Q: The target is Arabidopsis thaliana protein LURP-one-related 7: MADSETPYHPDPEDLRRIPVDLFASKKLPGLSSGDLGFADSSEHLVFILRKSSSSLKSLLDSSGVPLFSISRLHNGVWELHKGDVEKRKDLVLTVKRTSKRFSKTESEVSFAGESSENLVIKGVPFQKSCTIYSQDSIVAQTSLMYKLRQIYVGRSKFRLTIFPGSIDHSLVVAMVAIFLQG

The starting binder is a nanobody, numbered sequentially along its chain: ELQLVESGGGLVQAGGSLTVSCAASGFTFDSYAMGWSRQAPGKERELVAGITEGGSTYYADTVKGRFTISRDNAKNTLYLQMNSLKPEDTAMYYCAAERLFGEWSDYDYWGQGTQVTVSG

Modelled complex:
């Protein structure tokens, strides 16, 4: 229980599990207008991202219960707190952009408490390109769902693949949401 | 009641520079990813540049190094500085806004455009 928020270090048993895909879209059954939904392959919602204000977002579970609040500080650092935007609790992690060259962006995730197990996120946020690394291992990666398969025509859709590991899927989704906005 | 109004278009000689602006009203500007698209006669609309709420930028390969997108959240204004202009840059330039993630086909709001014409 105390180790559930430990940074990603894949256990060999975890590496034998299969990756999990979530599909991000603004147009899903049961999704309110203005939200971004993350659904399983059957289009059942798993997480919901909702904007509360210009600098505050909520990550919700499929029932609409707040899991995390996401806020942007004046210095450009993003914070993830447990709980609702109005009842924010513990700081869980921060995300800070460390490099930008034209469209390519790099950010660092620092977990609250132990600072020795940072993650790195690389990609092109505007194109929904995002890969989360724990050292040399990939924690999660987005891919676009369009033209090459010709069965996907949504412009706001992307697939998020979460590889087996110890990092909670809701934290992975939160990190992706932050990086693609920041 | 979100409104986007582009301005600053005009006629410019090849090799010249021009800045187009987009004034936004009726919403919380800093909550949106913003972008510029362009459409030349007989061509499909092309995403030229984009900028997220957090300031991360995107540029089409055809304009990298020549164009710079920026936003001034205090003035609710989006800018596109265009340098080393070529006749191929001639197009109607459109400002756009999207709440969560930028992708031109899914932008929630569009302006009416400003014409940029590059002669020579």
């Amino acid at each position: 229980m105390a180790d559930s928020e430990t940074p990603y270090h894949p256990d060999p048993e975890d590496l034998r599990r299969i990756p999990v895909d979530l599909f991000a879209s603004k147009k899903l059954p049961g999704l309110s207008s203005g939200d971004l939904g993350f659904a399983d392959s059957s289009e059942h919602l798993v997480f919901i991202l909702r904007k509360s204000s210009s600098s505050l977002k909520s990550l919700l579970d499929s029932s609409g219960v707040p899991l995390f609040s996401i806020s942007r500080l004046h210095n450009g650092v993003w914070e993830l707190h447990k709980g609702d935007v109005e009842k924010r609790k513990d700081l869980v992690l921060t995300v800070k952009r460390t490099s930008k060259r034209f469209s390519k962006t790099e950010s660092e995730v620092s977990f609250a408490g132990e600072s020795s197990e940072n993650l790195v996120i690389k990609g092109v946020p505007f194109q929904k390109s995002c890969t989360i690394y724990s050292q040399d291992s990939i924690v999660a990666q987005t891919s676009l769902m369009y033209k090459l398969r010709q069965i996907y025509v949504g412009r706001s859709k992307f697939r998020l693949t979460i590889f087996p590991g110890s990092i909670d899927h809701s934290l992975v989704v939160a990190m992706v949401a932050i990086f693609l906005q920041g | 009641e979100l409104q986007l109004v582009e301005s600053g278009g005009g006629l410019v000689q090849a090799g010249g520079s021009l800045t187009v602006s987009c004034a936004a009203s009726g919403f919380t500007f800093d909550s949106y990813a913003m972008g510029w698209s362009r459409q030349a006669p007989g061509k499909e609309r092309e995403l030229v540049a984009g900028i997220t709420e957090g300031g991360s930028t995107y540029y089409a390969d055809t304009v990298k190094g020549r164009f710079t997108i920026s936003r001034d959240n205090a003035k609710n204004t989006l800018y596109l500085q265009m340098n080393s202009l070529k006749p191929e840059d001639t197009a109607m330039y459109y400002c756009a806004a999207e709440r969560l993630f930028g992708e031109w086909s899914d932008y929630d709001y569009w302006g009416q455009g400003t014409q940029v014409t590059v002669s020579g």

How does it sit?

A: All structures and binding effects here are model predictions, not laboratory measurements. The binder's L47, T52, Y58 and Y107 surround target F126. In CDR3, F101 lies against target L36, L49 and L180, while CDR2 hydrogen-bonds to the target's terminal Q181 and G182. Binder E53, E98 and E103 pair with target lysines.

Q: What does T52S do in CDR2?

A: Predicted affinity is far lower. T52 touched target P125 and F126 and bonded to the Q181 backbone; the mutant has no reliable pose. Serine keeps the hydroxyl, so threonine's methyl probably supports packing or loop shape.

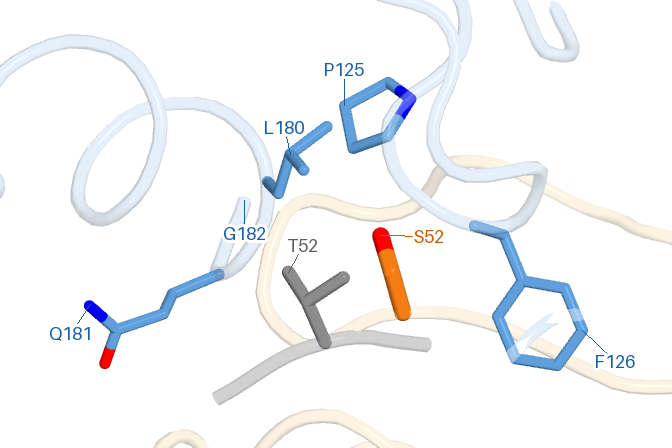
T52S near target P125, F126 and Q181, with the old side chain gray, the new orange and target residues blue. Here and below, any dashes link polar atoms that lie close in one sampled model; the description keeps to bonds found in a majority of the models.

Q: And E53S/Y107F?

A: It outperforms the start in silico and becomes the current lead. S53 gives up the salt bridge to target K51, F107 still meets target F126, and binder G54 gains a backbone bond to target R97. Neither mutation can be credited alone.

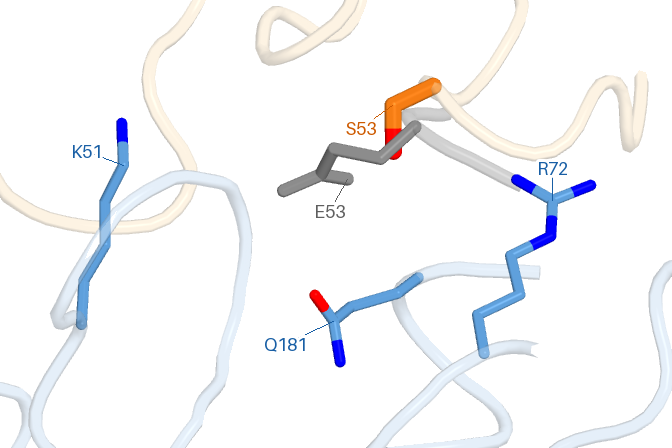
E53S with target K51, R72 and Q181.

Q: What about Y58W/F107Y on that lead?

A: This is expected to reduce affinity. The larger W58 adds contact with target S103 and V124, but Y107 loses target F126, which may outweigh that gain.

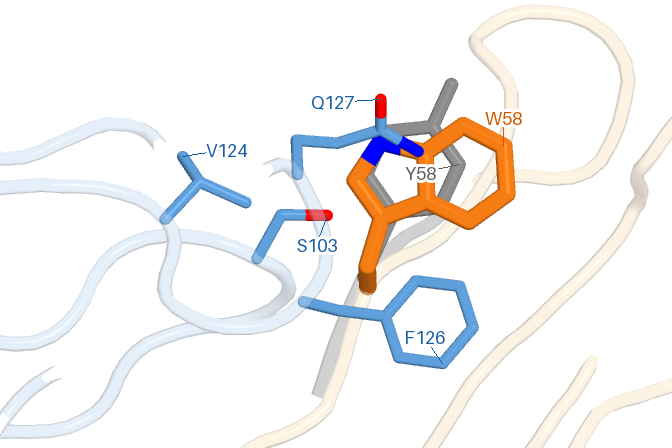
Y58W with target S103, V124, F126 and Q127.

Q: How does T52Y/G55W/S56Y/E98Y/R99W fare?

A: It is far less likely to bind, by the model, which cannot place it confidently. The small CDR2 residues bonded to target K100, T105, Q181 and G182, and bulky rings plausibly crowd that close fit.

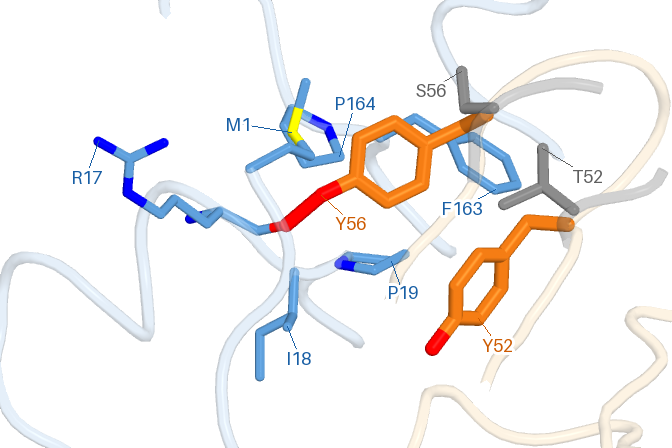
S56Y and T52Y near target R17, I18 and F163, with the old binder laid onto the new pose.

Q: And S31D/R99P/L100Y?

A: It underperforms in silico. In CDR1, D31 gains a salt bridge to target K51, and Y100 reaches target K51, K57 and Q181. However, binder T57 loses its bond to target F102, and proline may constrain CDR3 unfavorably.

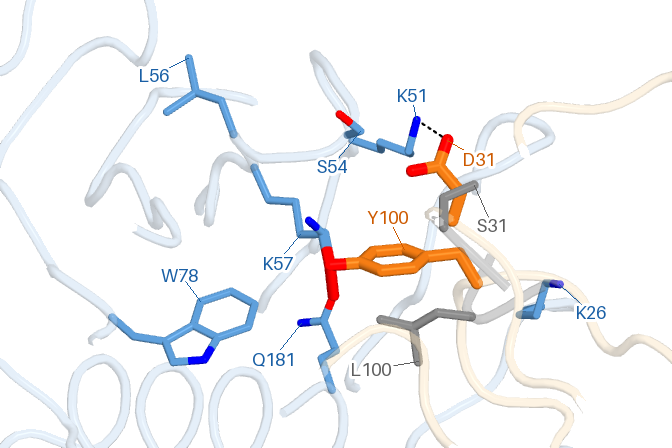
L100Y and S31D with target K51, K57 and Q181.

Q: What happens with T57Q/Y59S/G102Q/W104E?

A: Predicted affinity drops sharply, and no dependable pose emerges. T57 and Y59 held the target loop at F102 and S103, whereas G102 and W104 had no stable contacts. Either losing that hold or reshaping CDR3 could be responsible.

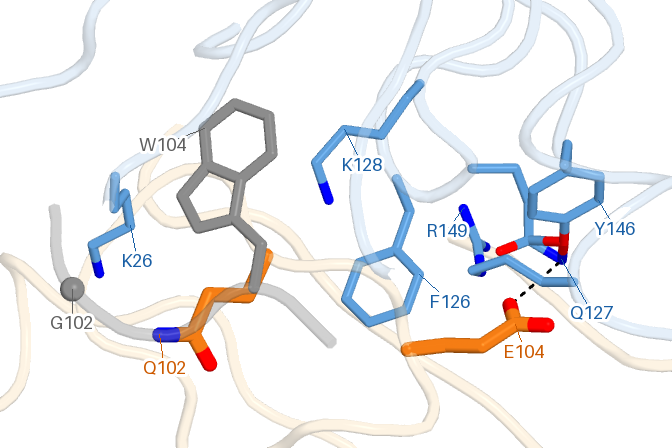
W104E and G102Q near target F126, K128 and Y146, with the old binder laid onto the new pose.

Q: And K64E/F107Y?

A: Predicted affinity is about the same, so the lead stays. Framework position 64 touches target F102 with either charge, and Y107 keeps target F126 while adding Y152. Either ring seems acceptable at 107.

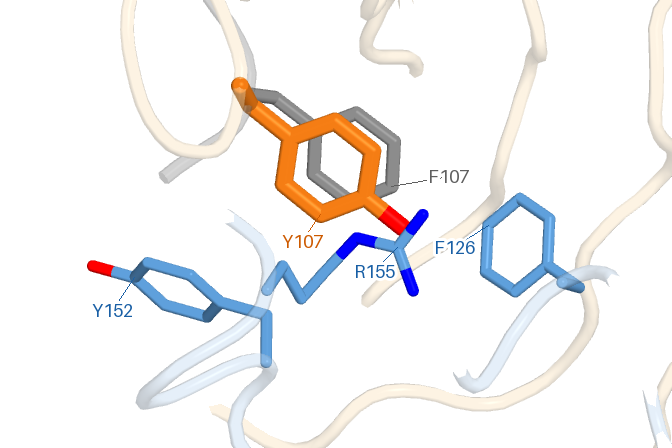
F107Y with target F126, Y152 and R155.

Q: What of S31D/E98D/R99L/L100W/W104L?

A: This is expected to enhance affinity and becomes the current lead. Where L100 only grazed the target, W100 lies against its K26, L36, L49, R50, K57 and Q181 and bonds to its G34 backbone. A broad indole suits leucines and the aliphatic stems of basic residues. D31 and D98 form salt bridges to target K51 and K26, respectively. Tryptophan is a plausible contributor, but its effect is not isolated.

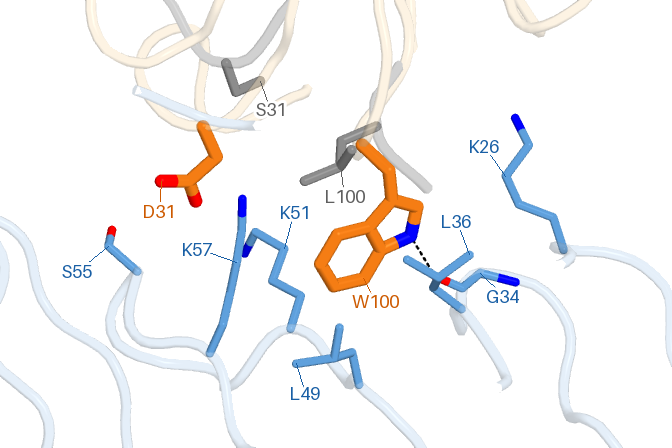
L100W and S31D with target K26, G34, L36, L49 and K51.

Q: How about D98E/L99G/D106Y?

A: Predicted affinity is lower, and the pose shifts. Position 98 switches from target K26 to K128, G99 loses target K51, and Y106 forfeits aspartate's salt bridge to target K128. Binder W100 also slips off target K26 and L36.

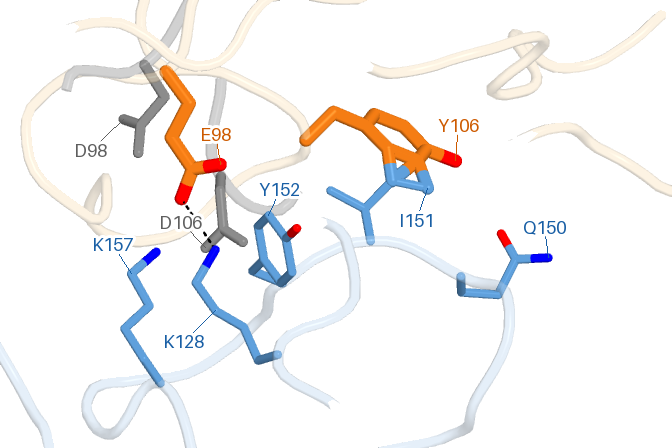
D106Y and D98E near target K128, Y152 and K157, with the old binder laid onto the new pose.

Q: And D30S/S53E/L99E?

A: By the model, it is more likely to bind, and it takes over as lead. E53 nestles against target Q181 with a backbone bond, E99 bonds to target K51 through its backbone, and S30 makes no lasting contact. Extra negative charge may suit this basic surface.

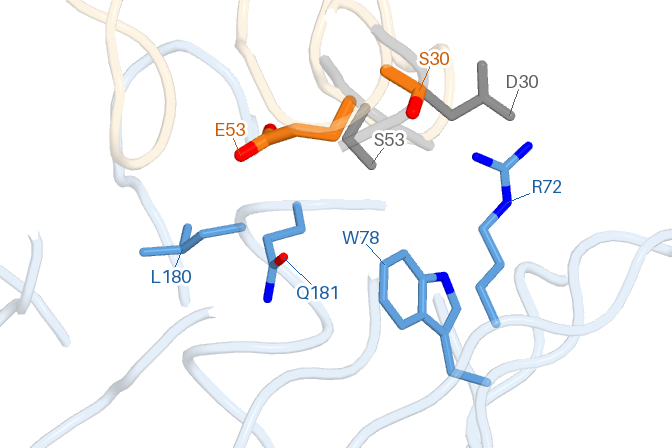
S53E and D30S with target R72, W78 and Q181.

Q: What does F27R/E99Q/L104W do?

A: It performs about equally in silico and is not kept. Position 27 stays out of contact, Q99 adds target G34, and position 104 trades target Y146 for Q127 and Y152. Salt bridges elsewhere rearrange without evident benefit.

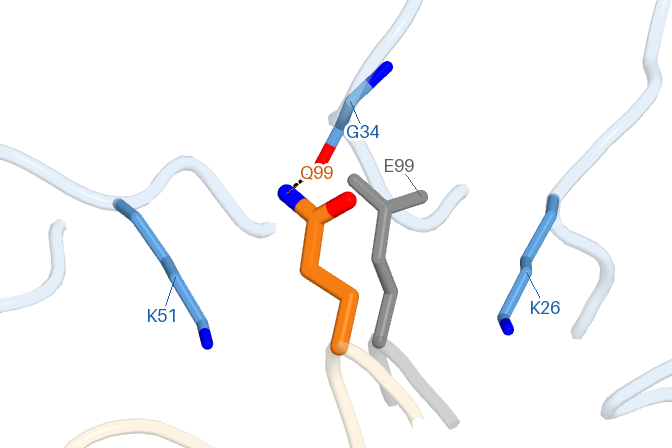
E99Q with target K26, G34 and K51.

Q: And L104Y alone?

A: Predicted affinity hardly moves, so leucine stays. Tyrosine touches target K147 and I151 instead of Y146, suggesting a tolerant position.

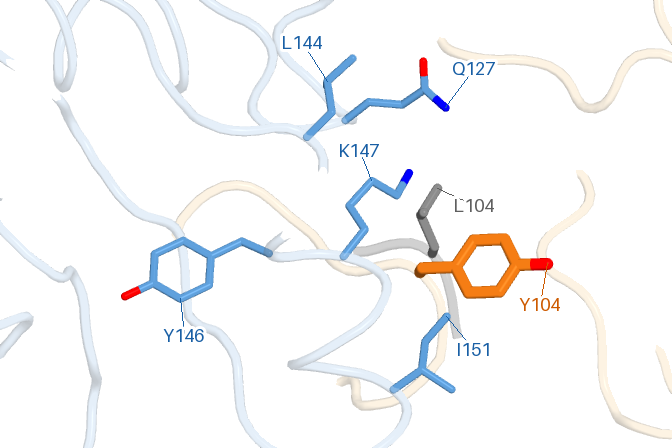
L104Y with target Y146, K147 and I151.

Q: What about E53Q/D98Q?

A: It is about as likely to bind, by the model, leaving the lead unchanged. Q53 keeps the backbone bonds to target R72 and Q181, which need no charge. Q98 loses the salt bridge to target K26, so that pairing appears dispensable here.

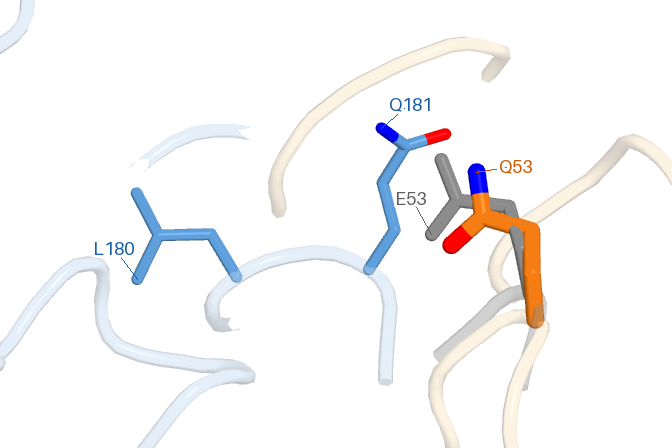
E53Q with target L180 and Q181.

Q: And E99Q/L104Y?

A: No real change in affinity is expected, and neither mutation is kept. Q99 preserves the backbone bond to target K51, while Y104 now rests against target R149 and R155, again suggesting no fixed partner.

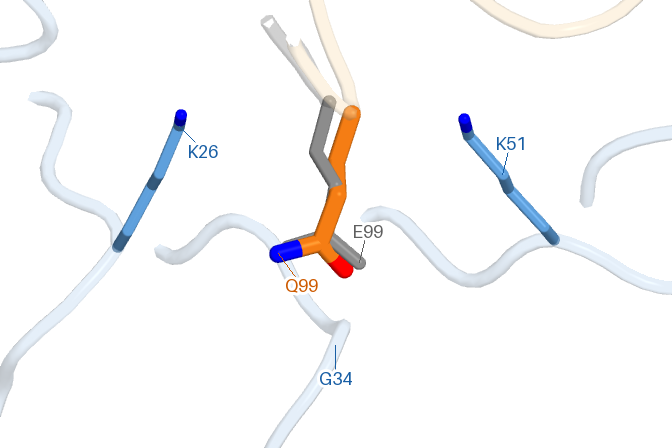
E99Q beside target K26, G34 and K51.

Q: How does S30D/S105Y compare?

A: Predicted affinity is slightly higher, making it the current lead. D30 only brushes target S54 and R72, and Y105 has no persistent contact. Binder E53 gains salt bridges to target K57 and R72, so the benefit may be indirect.

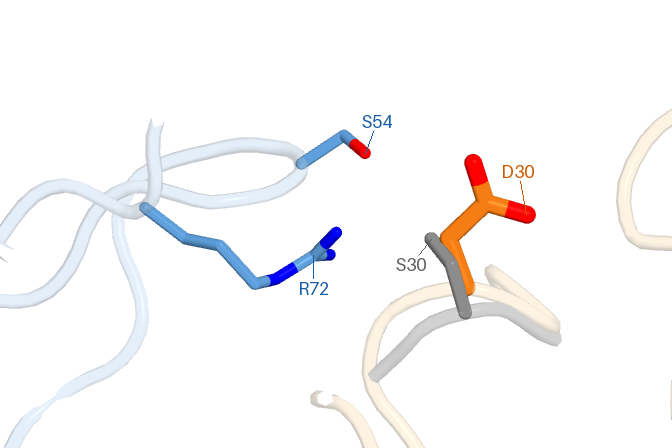
S30D with target S54 and R72.

Q: And E99Q by itself?

A: It roughly ties in silico, and E99 stays. Both residues bond to target K51 through the backbone, so the charge seems unimportant.

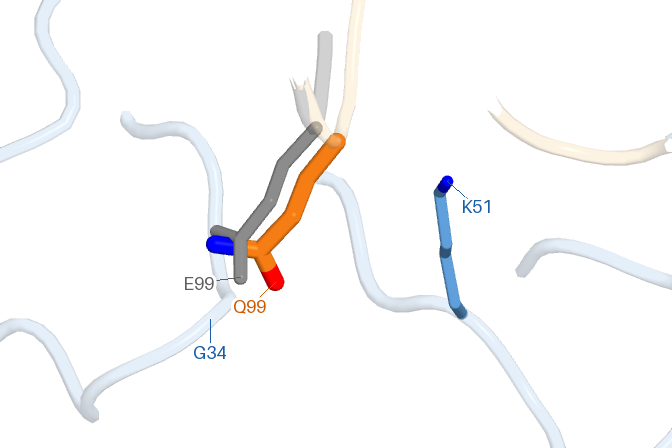
E99Q with target G34 and K51.

Q: What does E53H/F107L do?

A: It underperforms by a wide margin in silico. H53 loses the salt bridges to target K57 and R72, and L107 lets go of target F126. Since uncharged serine and glutamine were tolerated at 53, histidine's shape or the missing ring at 107 is a likelier cause than charge alone.

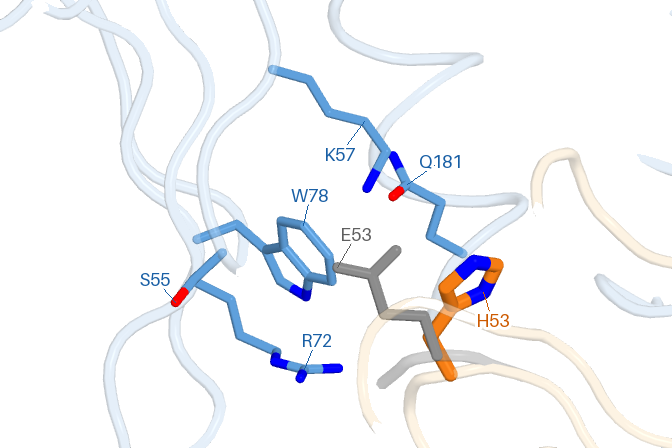
E53H with target K57, R72 and Q181.

Q: Which design is best overall?

A: The lead that gained S30D/S105Y, with far higher predicted affinity than the start and a confidently modelled interface. Its net mutations are S31D/E98D/R99E/L100W/W104L/S105Y/Y107F: ELQLVESGGGLVQAGGSLTVSCAASGFTFDDYAMGWSRQAPGKERELVAGITEGGSTYYADTVKGRFTISRDNAKNTLYLQMNSLKPEDTAMYYCAADEWFGELYDFDYWGQGTQVTVSG

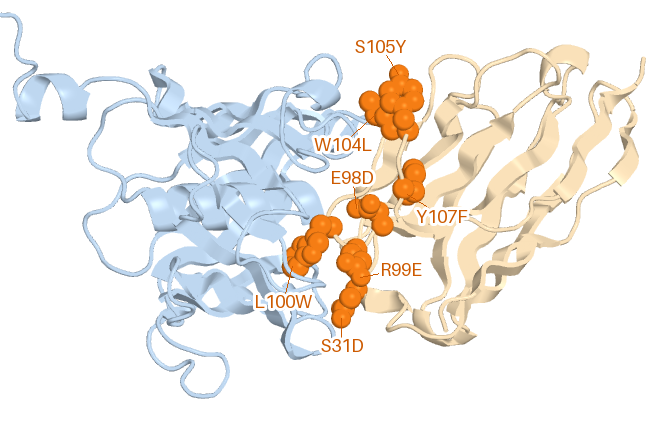
The final complex, target pale blue and binder pale orange, with side chains that differ from the start as orange spheres.

Q: What does this target want from a binder?

A: The predictions favor large aromatics, W100 and F101, over target L36 and L49, and a cluster of L47, T52, Y58 and an aromatic 107 around target F126. They favor a compact CDR2, with threonine at 52 and small residues at 54 to 56, bonding to the target's C-terminus. Acidic residues at 53, 98, 103 and 108 complement the basic surface, although glutamine is tolerated at 53 and 98, and positions 99 and 104 allow some variation. They argue against serine at 52 and, from combined mutations only, against crowding CDR2 with rings, disturbing T57 and Y59, proline or glycine at 99, and leucine at 107.